The surface covered by this nanobody is a short β-strand, the loops at either end of it and one face of a neighbouring helix, all belonging to a DUF1059 domain-containing protein from Salegentibacter. The strand offers backbone groups for hydrogen bonding, and leucines and isoleucines form a nonpolar patch among charged residues and histidines.

Target sequence: MKVYHCRDAGFECKLEIHGDDKEEILRLAEIHALKVHGQEPSDQMREDMERLVRNEKHSPADDVKMNQ

Starting nanobody: DVQLVESGGGSVQAGGSLRLSCAASGKTFSDYMYGWFRQAPGKEREGVAAGISIYGVTYYADSVKGRFTVSLDNAENTVYLQMNSLKPEDTALYYCAAVDVDKISIFPYYGYAYWGQGTQVTVSS

Residues are numbered sequentially along each chain, not by an antibody scheme. All structures and binding effects described here are computed predictions, with none measured in a laboratory.

In the starting model, the binder's CDR2 lies against the helix: I52 meets target L28, Y55 meets target L28, I31 and H32, and Y59 hydrogen bonds to target E24. CDR3 follows the strand, where the backbone of I104 and I106 pairs with that of target E16 and H18. Each design is made from the best one so far, called the template.

## Design 1: K103L

K103L replaces a charged CDR3 side chain that only grazes target L15 and E16 with a nonpolar one. Predicted binding is weakened relative to the template, and the change is dropped.

The variant has no reliably modelled position on the target, so its contacts are unknown. One possibility is that lysine benefits from the negative charge of target E16, an attraction leucine cannot supply.

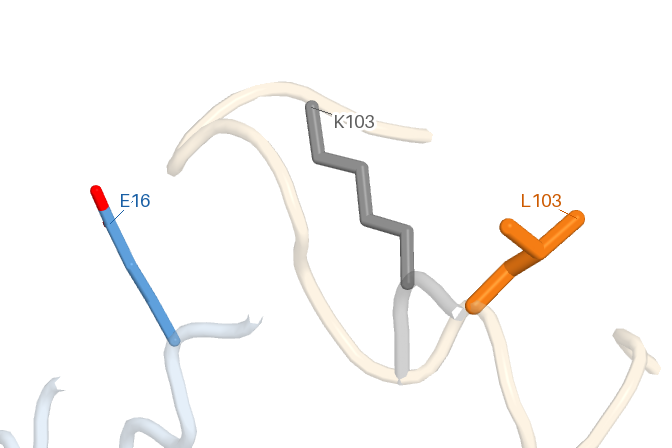
K103L beside target E16, with the old side chain in gray, the new one in orange and the target in blue. Only one of the repeated predictions is pictured each time, with dashes for its possible hydrogen bonds; some don't hold up in repeat predictions, and the text doesn't count them.

## Design 2: V57T/I104P

V57T alters a CDR2 residue at the fringe of target R27, L28 and I31. I104P replaces a CDR3 residue that rests on target L15 and L28 and shares backbone hydrogen bonds with E16 and H18. For this variant, the predicted affinity declines, and the template stays.

The model cannot settle on a bound arrangement. Proline lacks a backbone NH and fits poorly in paired strands, which makes I104P the likelier cause, although the two changes are not separated.

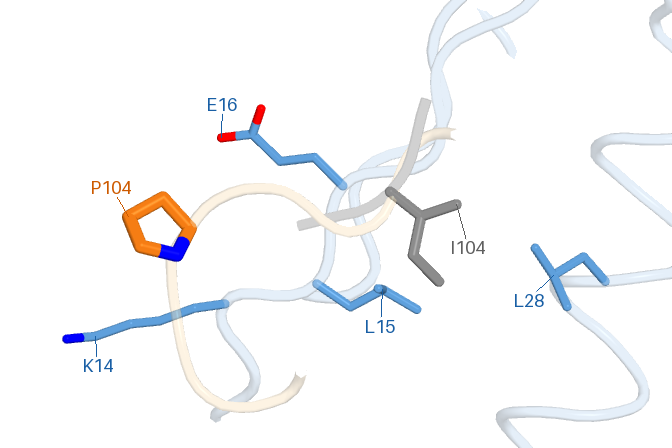
I104P overlaid on the template's pose, with target K14, L15, E16 and L28.

## Design 3: I104K/Y110I

I104K puts a charge where isoleucine meets target L15 and L28, while Y110I replaces a tyrosine that brushes target M1. Built from the template, this variant is predicted to be the weaker binder, and neither change is kept.

No dependable complex emerges. Placing a lysine against two leucines is probably costly, because its charge would have to shed water, but Y110I may contribute too.

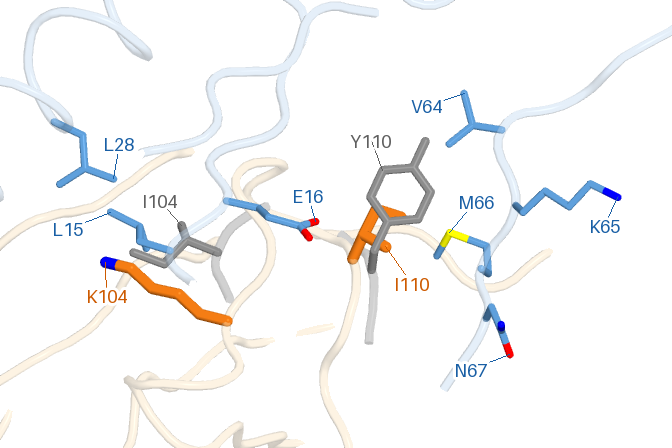
I104K/Y110I laid onto the template's pose, with target L15, E16, L28 and V64 to N67.

## Design 4: V101W

V101W puts the largest aromatic side chain at a CDR3 position that has only marginal contact with target L15. The prediction is weaker binding than the template's, so valine stays.

Where this variant sits on the target is uncertain. Valine has little direct contact to lose, so the ring may instead crowd its surroundings or alter the shape of CDR3.

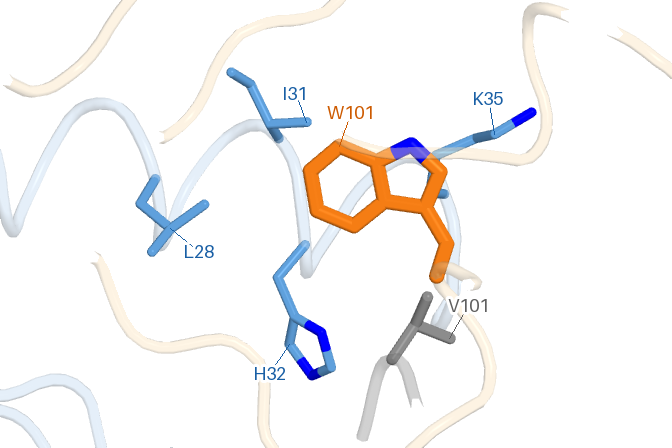
V101W with target L28, I31, H32 and K35.

## Design 5: Y55F/D102T

Y55F removes the hydroxyl from a tyrosine that lies across target L28, I31 and H32 and hydrogen bonds to H32. D102T neutralizes an aspartate that skims target K14, L15 and E16. Computed affinity declines for this pair, and both are set aside.

The variant cannot be placed with confidence. Phenylalanine has no side-chain hydrogen bond to offer the histidine, and threonine has no charge to attract target K14. Either loss could account for the result.

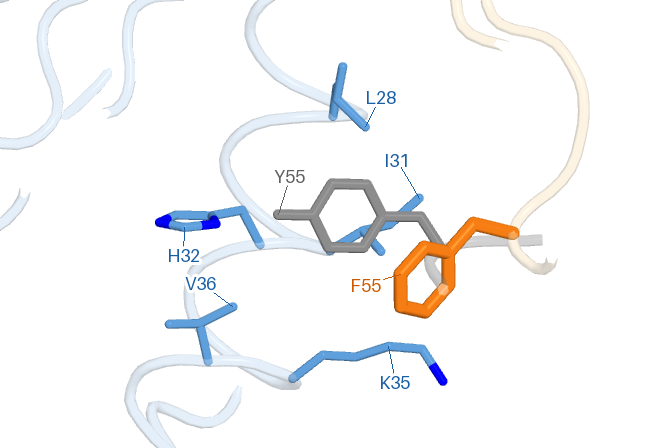
Y55F superimposed on the template's pose, with target L28, I31, H32, K35 and V36.

## Design 6: I104S

I104S swaps the isoleucine lying against target L15 and L28 for a small polar residue. Of variant and template, the variant is expected to be the weaker binder, and it is not carried forward.

The model gives no trustworthy binding geometry. Serine can in principle make the same backbone hydrogen bonds, so this single change suggests that the nonpolar side chain matters in its own right.

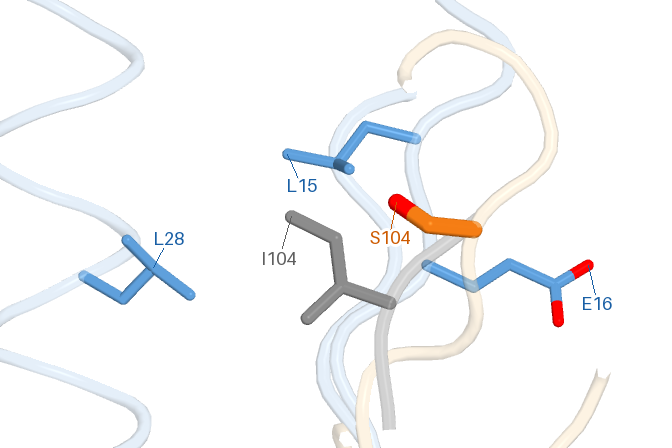
I104S overlaid on the template's pose, with target L15, E16 and L28.

## Design 7: S105H

S105H introduces an imidazole ring in place of a CDR3 serine that only just reaches target H18. Predicted binding is improved relative to the template, and this design becomes the new template.

H105 now sits against target H18, and the nanobody shifts on the surface. The backbone of binder I54 gains a hydrogen bond to target K35, and I104 reaches target I17. In exchange, binder Y59 loses its hydrogen bond to target E24, and I106 leaves target L28. The ring probably helps by covering more of the target histidine than serine can, though the shift may also contribute.

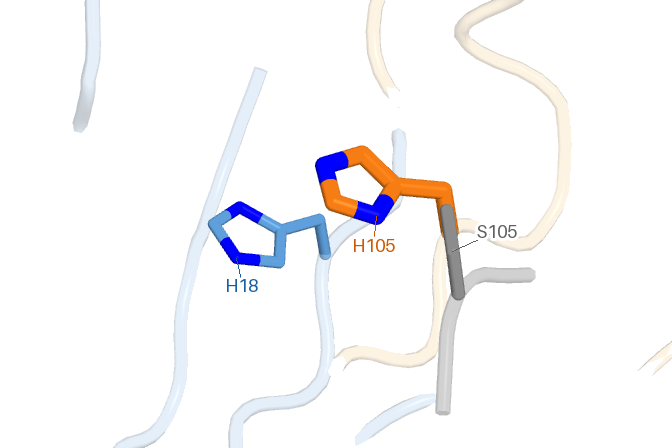
S105H next to target H18.

## Design 8: P108K/Y110E

P108K/Y110E brings two charges into CDR3, where P108 contacts target M1 and Y110 lightly touches target M1 and H58. For this variant, the modelled affinity holds roughly steady, and the template is retained.

K108 keeps the contact with target M1 and forms a salt bridge with D20. E110 has no persistent partner, and the bond from binder I54 to target K35 disappears. Gains and losses may cancel, or the salt bridge may be worth little, as is common where water competes for the charges.

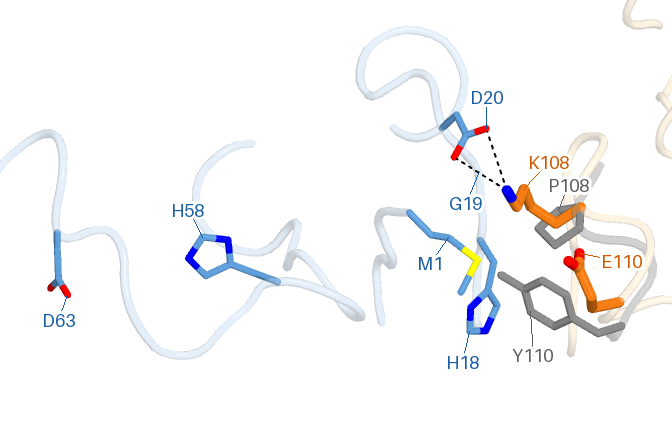
P108K/Y110E with target M1, H18, G19, D20, H58 and D63.

## Design 9: I104Y

I104Y places an aromatic ring where isoleucine now contacts target L15, I17 and L28 and pairs with the backbone of E16 and H18. The variant is predicted to be by far the weaker binder, so isoleucine remains.

No convincing bound position is found. Since serine also does poorly here, the site seems to call for a particular size and shape of nonpolar side chain, which tyrosine probably overfills.

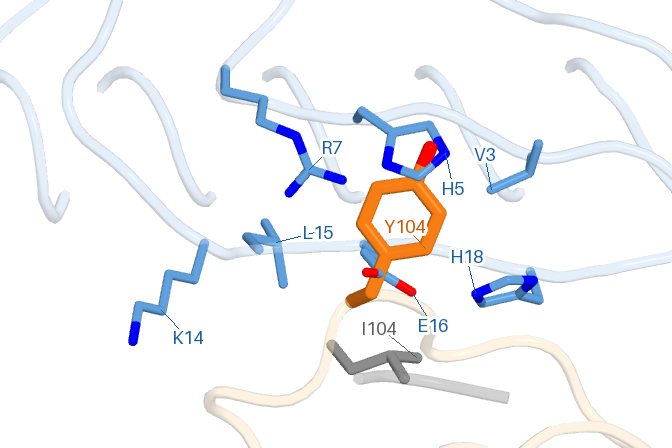
I104Y laid onto the template's pose, with target residues including K14, L15, E16 and H18.

## Design 10: V101F

V101F substitutes a phenyl ring for the valine at the edge of target L15. Binding is computed to weaken relative to the template, and the change is discarded.

F101 makes no more of target L15 than valine does, and binder I54 loses its hydrogen bond to target K35. Design 8 loses that bond without an evident penalty, so it is an incomplete explanation. Together with V101W, the result suggests that CDR3 accommodates a large ring poorly here.

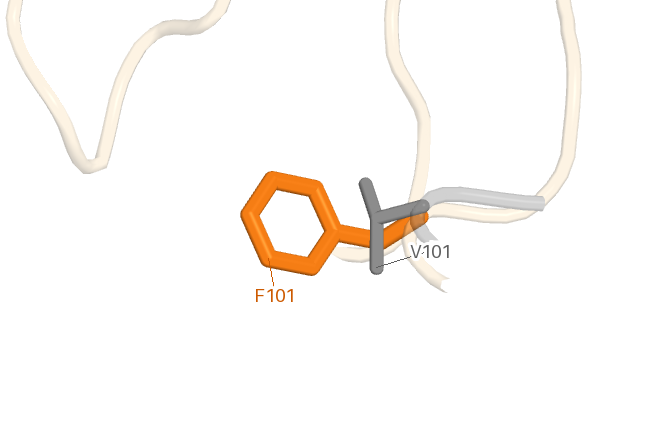
V101F, with no target residue near enough to be drawn.

## Design 11: Y55S/I106R

Y55S removes the ring that covers target L28, I31, H32 and K35, along with the hydroxyl it carries. I106R replaces a residue that leans on target E24 and shares a backbone hydrogen bond with H18. Predicted affinity declines sharply, and the template stands.

The model finds no reliable way to seat the nanobody. Serine is probably too short to cover the helix or hydrogen bond to target H32, and arginine may suit the nearby nonpolar patch poorly despite the charge on E24. Their separate effects are unknown.

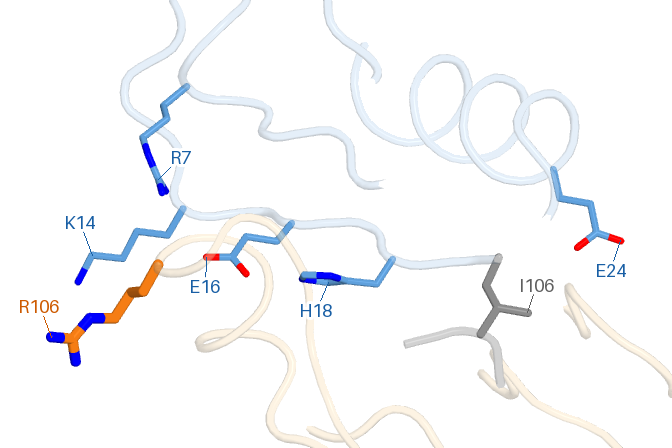
I106R superimposed on the template's pose, with target R7, K14, E16, H18 and E24.

## Design 12: I106F

I106F enlarges the side chain that touches target E24, at a position whose backbone bonds to target H18. The variant is predicted to be neither clearly stronger nor weaker than the template, which keeps its isoleucine.

F106 contacts target I17, E24, I25 and L28, and binder Y110 picks up target P60. However, position 106 loses its backbone bond, I104 leaves target L15, and binder I54 no longer bonds to target K35. Broader nonpolar contact appears to be offset by these losses.

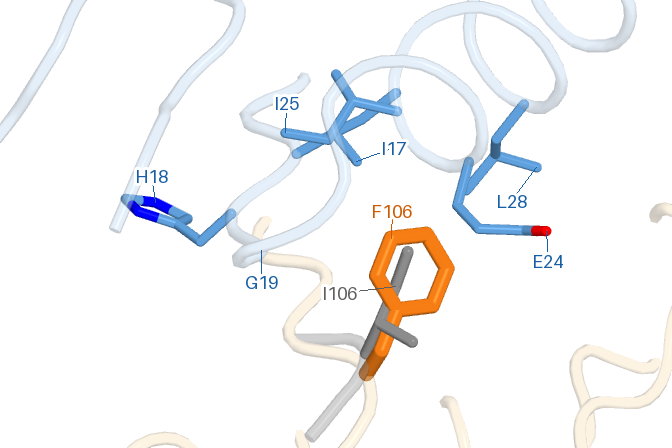
I106F among target I17, H18, G19, E24, I25 and L28.

## Design 13: P108I/Y109P

P108I/Y109P moves a proline one step along CDR3, replacing residues that contact target M1 and M66, respectively. Predicted binding is greatly improved relative to the template, and both changes join S105H in the new template.

I108 lies against target M1, H18 and G19, extending the contact to the end of the strand. P109 has no lasting contact, while Y110 takes over target M66. The gain comes even though binder I54 loses its bond to target K35 and I104 loses target L15. Isoleucine may supply better packing while proline stiffens the loop, but neither can be credited alone.

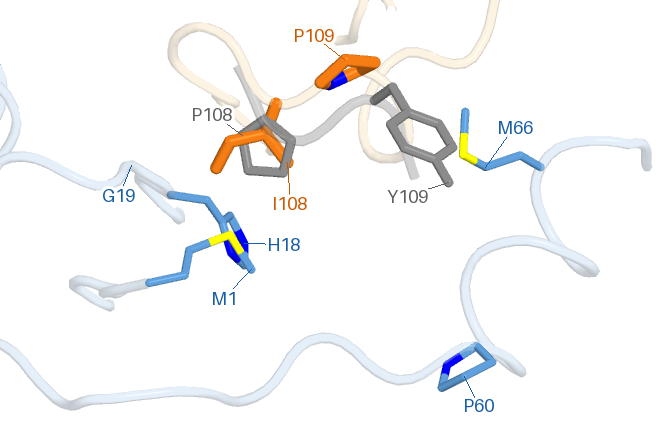
P108I/Y109P with target M1, H18, G19, P60 and M66.

## Design 14: D102R/I104F

D102R reverses the charge of a residue whose backbone now hydrogen bonds to target E16. I104F replaces the isoleucine that contacts target I17 and L28 and pairs with E16 and H18. For this variant, the computed affinity falls steeply, and neither change is adopted.

The modelled complex is too uncertain to yield contacts. Crowding by a ring at position 104 would agree with I104Y, although the charge reversal may add to the loss.

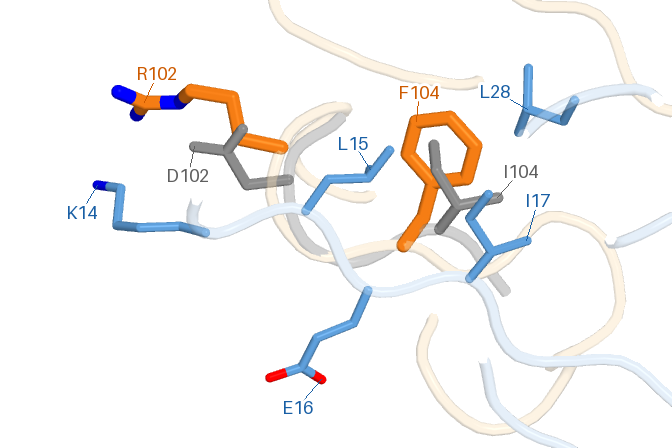
D102R/I104F overlaid on the template's pose, with target K14, L15, E16, I17 and L28.

## Design 15: D102K

D102K changes only the aspartate whose backbone pairs with target E16, making it positive. This variant is expected to be a weaker binder than the template, so aspartate stays.

K102 preserves the backbone hydrogen bond, which points to the side chain as the cause. Target K14 is nearby and may attract aspartate while repelling lysine. That reading also fits the designs containing D102T and D102R, both of which remove the negative charge.

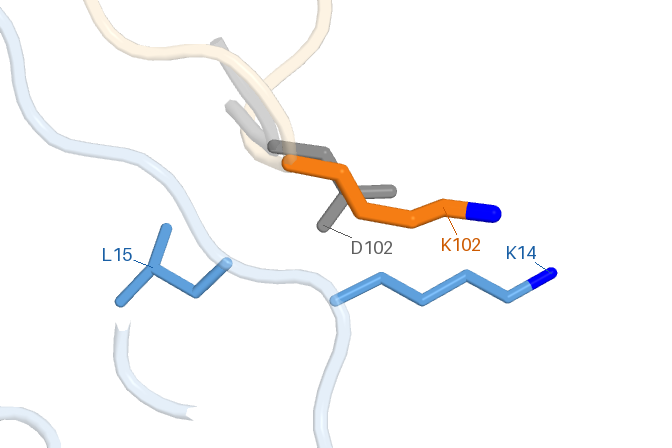
D102K near target K14 and L15.

## Design 16: F107L

F107L trims an aromatic CDR3 residue that has no consistent contact with the target. Modelled binding is improved relative to the template, and the change is kept.

L107 has no consistent contact either, so the interface does not explain the gain. An effect on the conformation of the loop is possible.

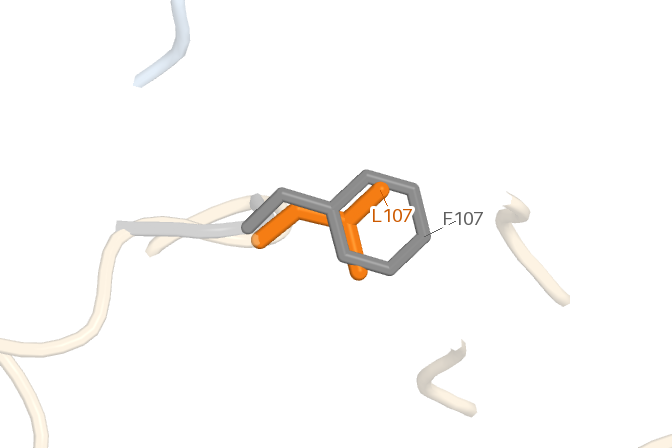
F107L, with no target residue within drawing distance.

## The resulting nanobody

The best design overall is design 16, which carries S105H/F107L/P108I/Y109P. It is predicted to bind far better than the starting nanobody, and its interface is modelled with confidence.

Final sequence: DVQLVESGGGSVQAGGSLRLSCAASGKTFSDYMYGWFRQAPGKEREGVAAGISIYGVTYYADSVKGRFTVSLDNAENTVYLQMNSLKPEDTALYYCAAVDVDKIHILIPYGYAYWGQGTQVTVSS

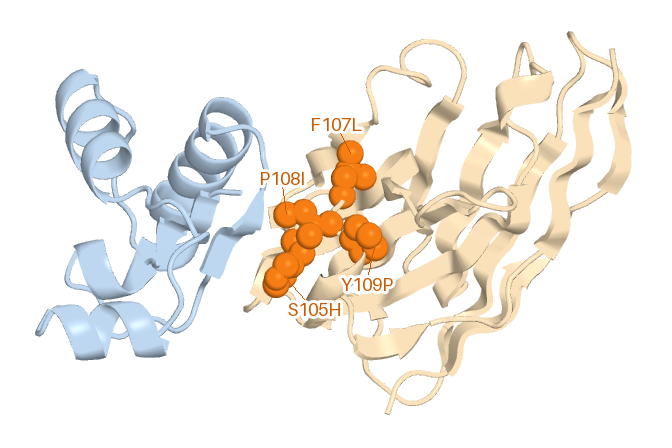
The whole final complex, with the target in pale blue, the binder in pale orange and the side chains of S105H/F107L/P108I/Y109P as orange spheres.

## What this target wants from a binder

The predictions favor a CDR3 that pairs with the target's strand, using the backbone of binder D102, I104 and I106 to hydrogen bond to target E16 and H18. At its centre, position 104 does best with isoleucine, whose branched nonpolar side chain meets target L15, I17 and L28 in the final model. Around it, the preferred residues are an aspartate at 102 beside target K14, a histidine at 105 against target H18, and a nonpolar residue at 106, where isoleucine and phenylalanine fare similarly. Isoleucine at 108, covering target M1, H18 and G19, is favored together with proline at 109, as is leucine at 107.

On the helix, binder I52 covers target L28, Y59 meets target E24, and Y55 spans target L28, I31 and H32 with a hydrogen bond to H32. Tyrosine looks worth keeping at 55, though it is only ever replaced alongside another change.

The predictions argue against small polar or aromatic residues at binder position 104, and probably proline or lysine there too. They also disfavor large rings at 101, a positive charge at 102 and leucine in place of the lysine at 103.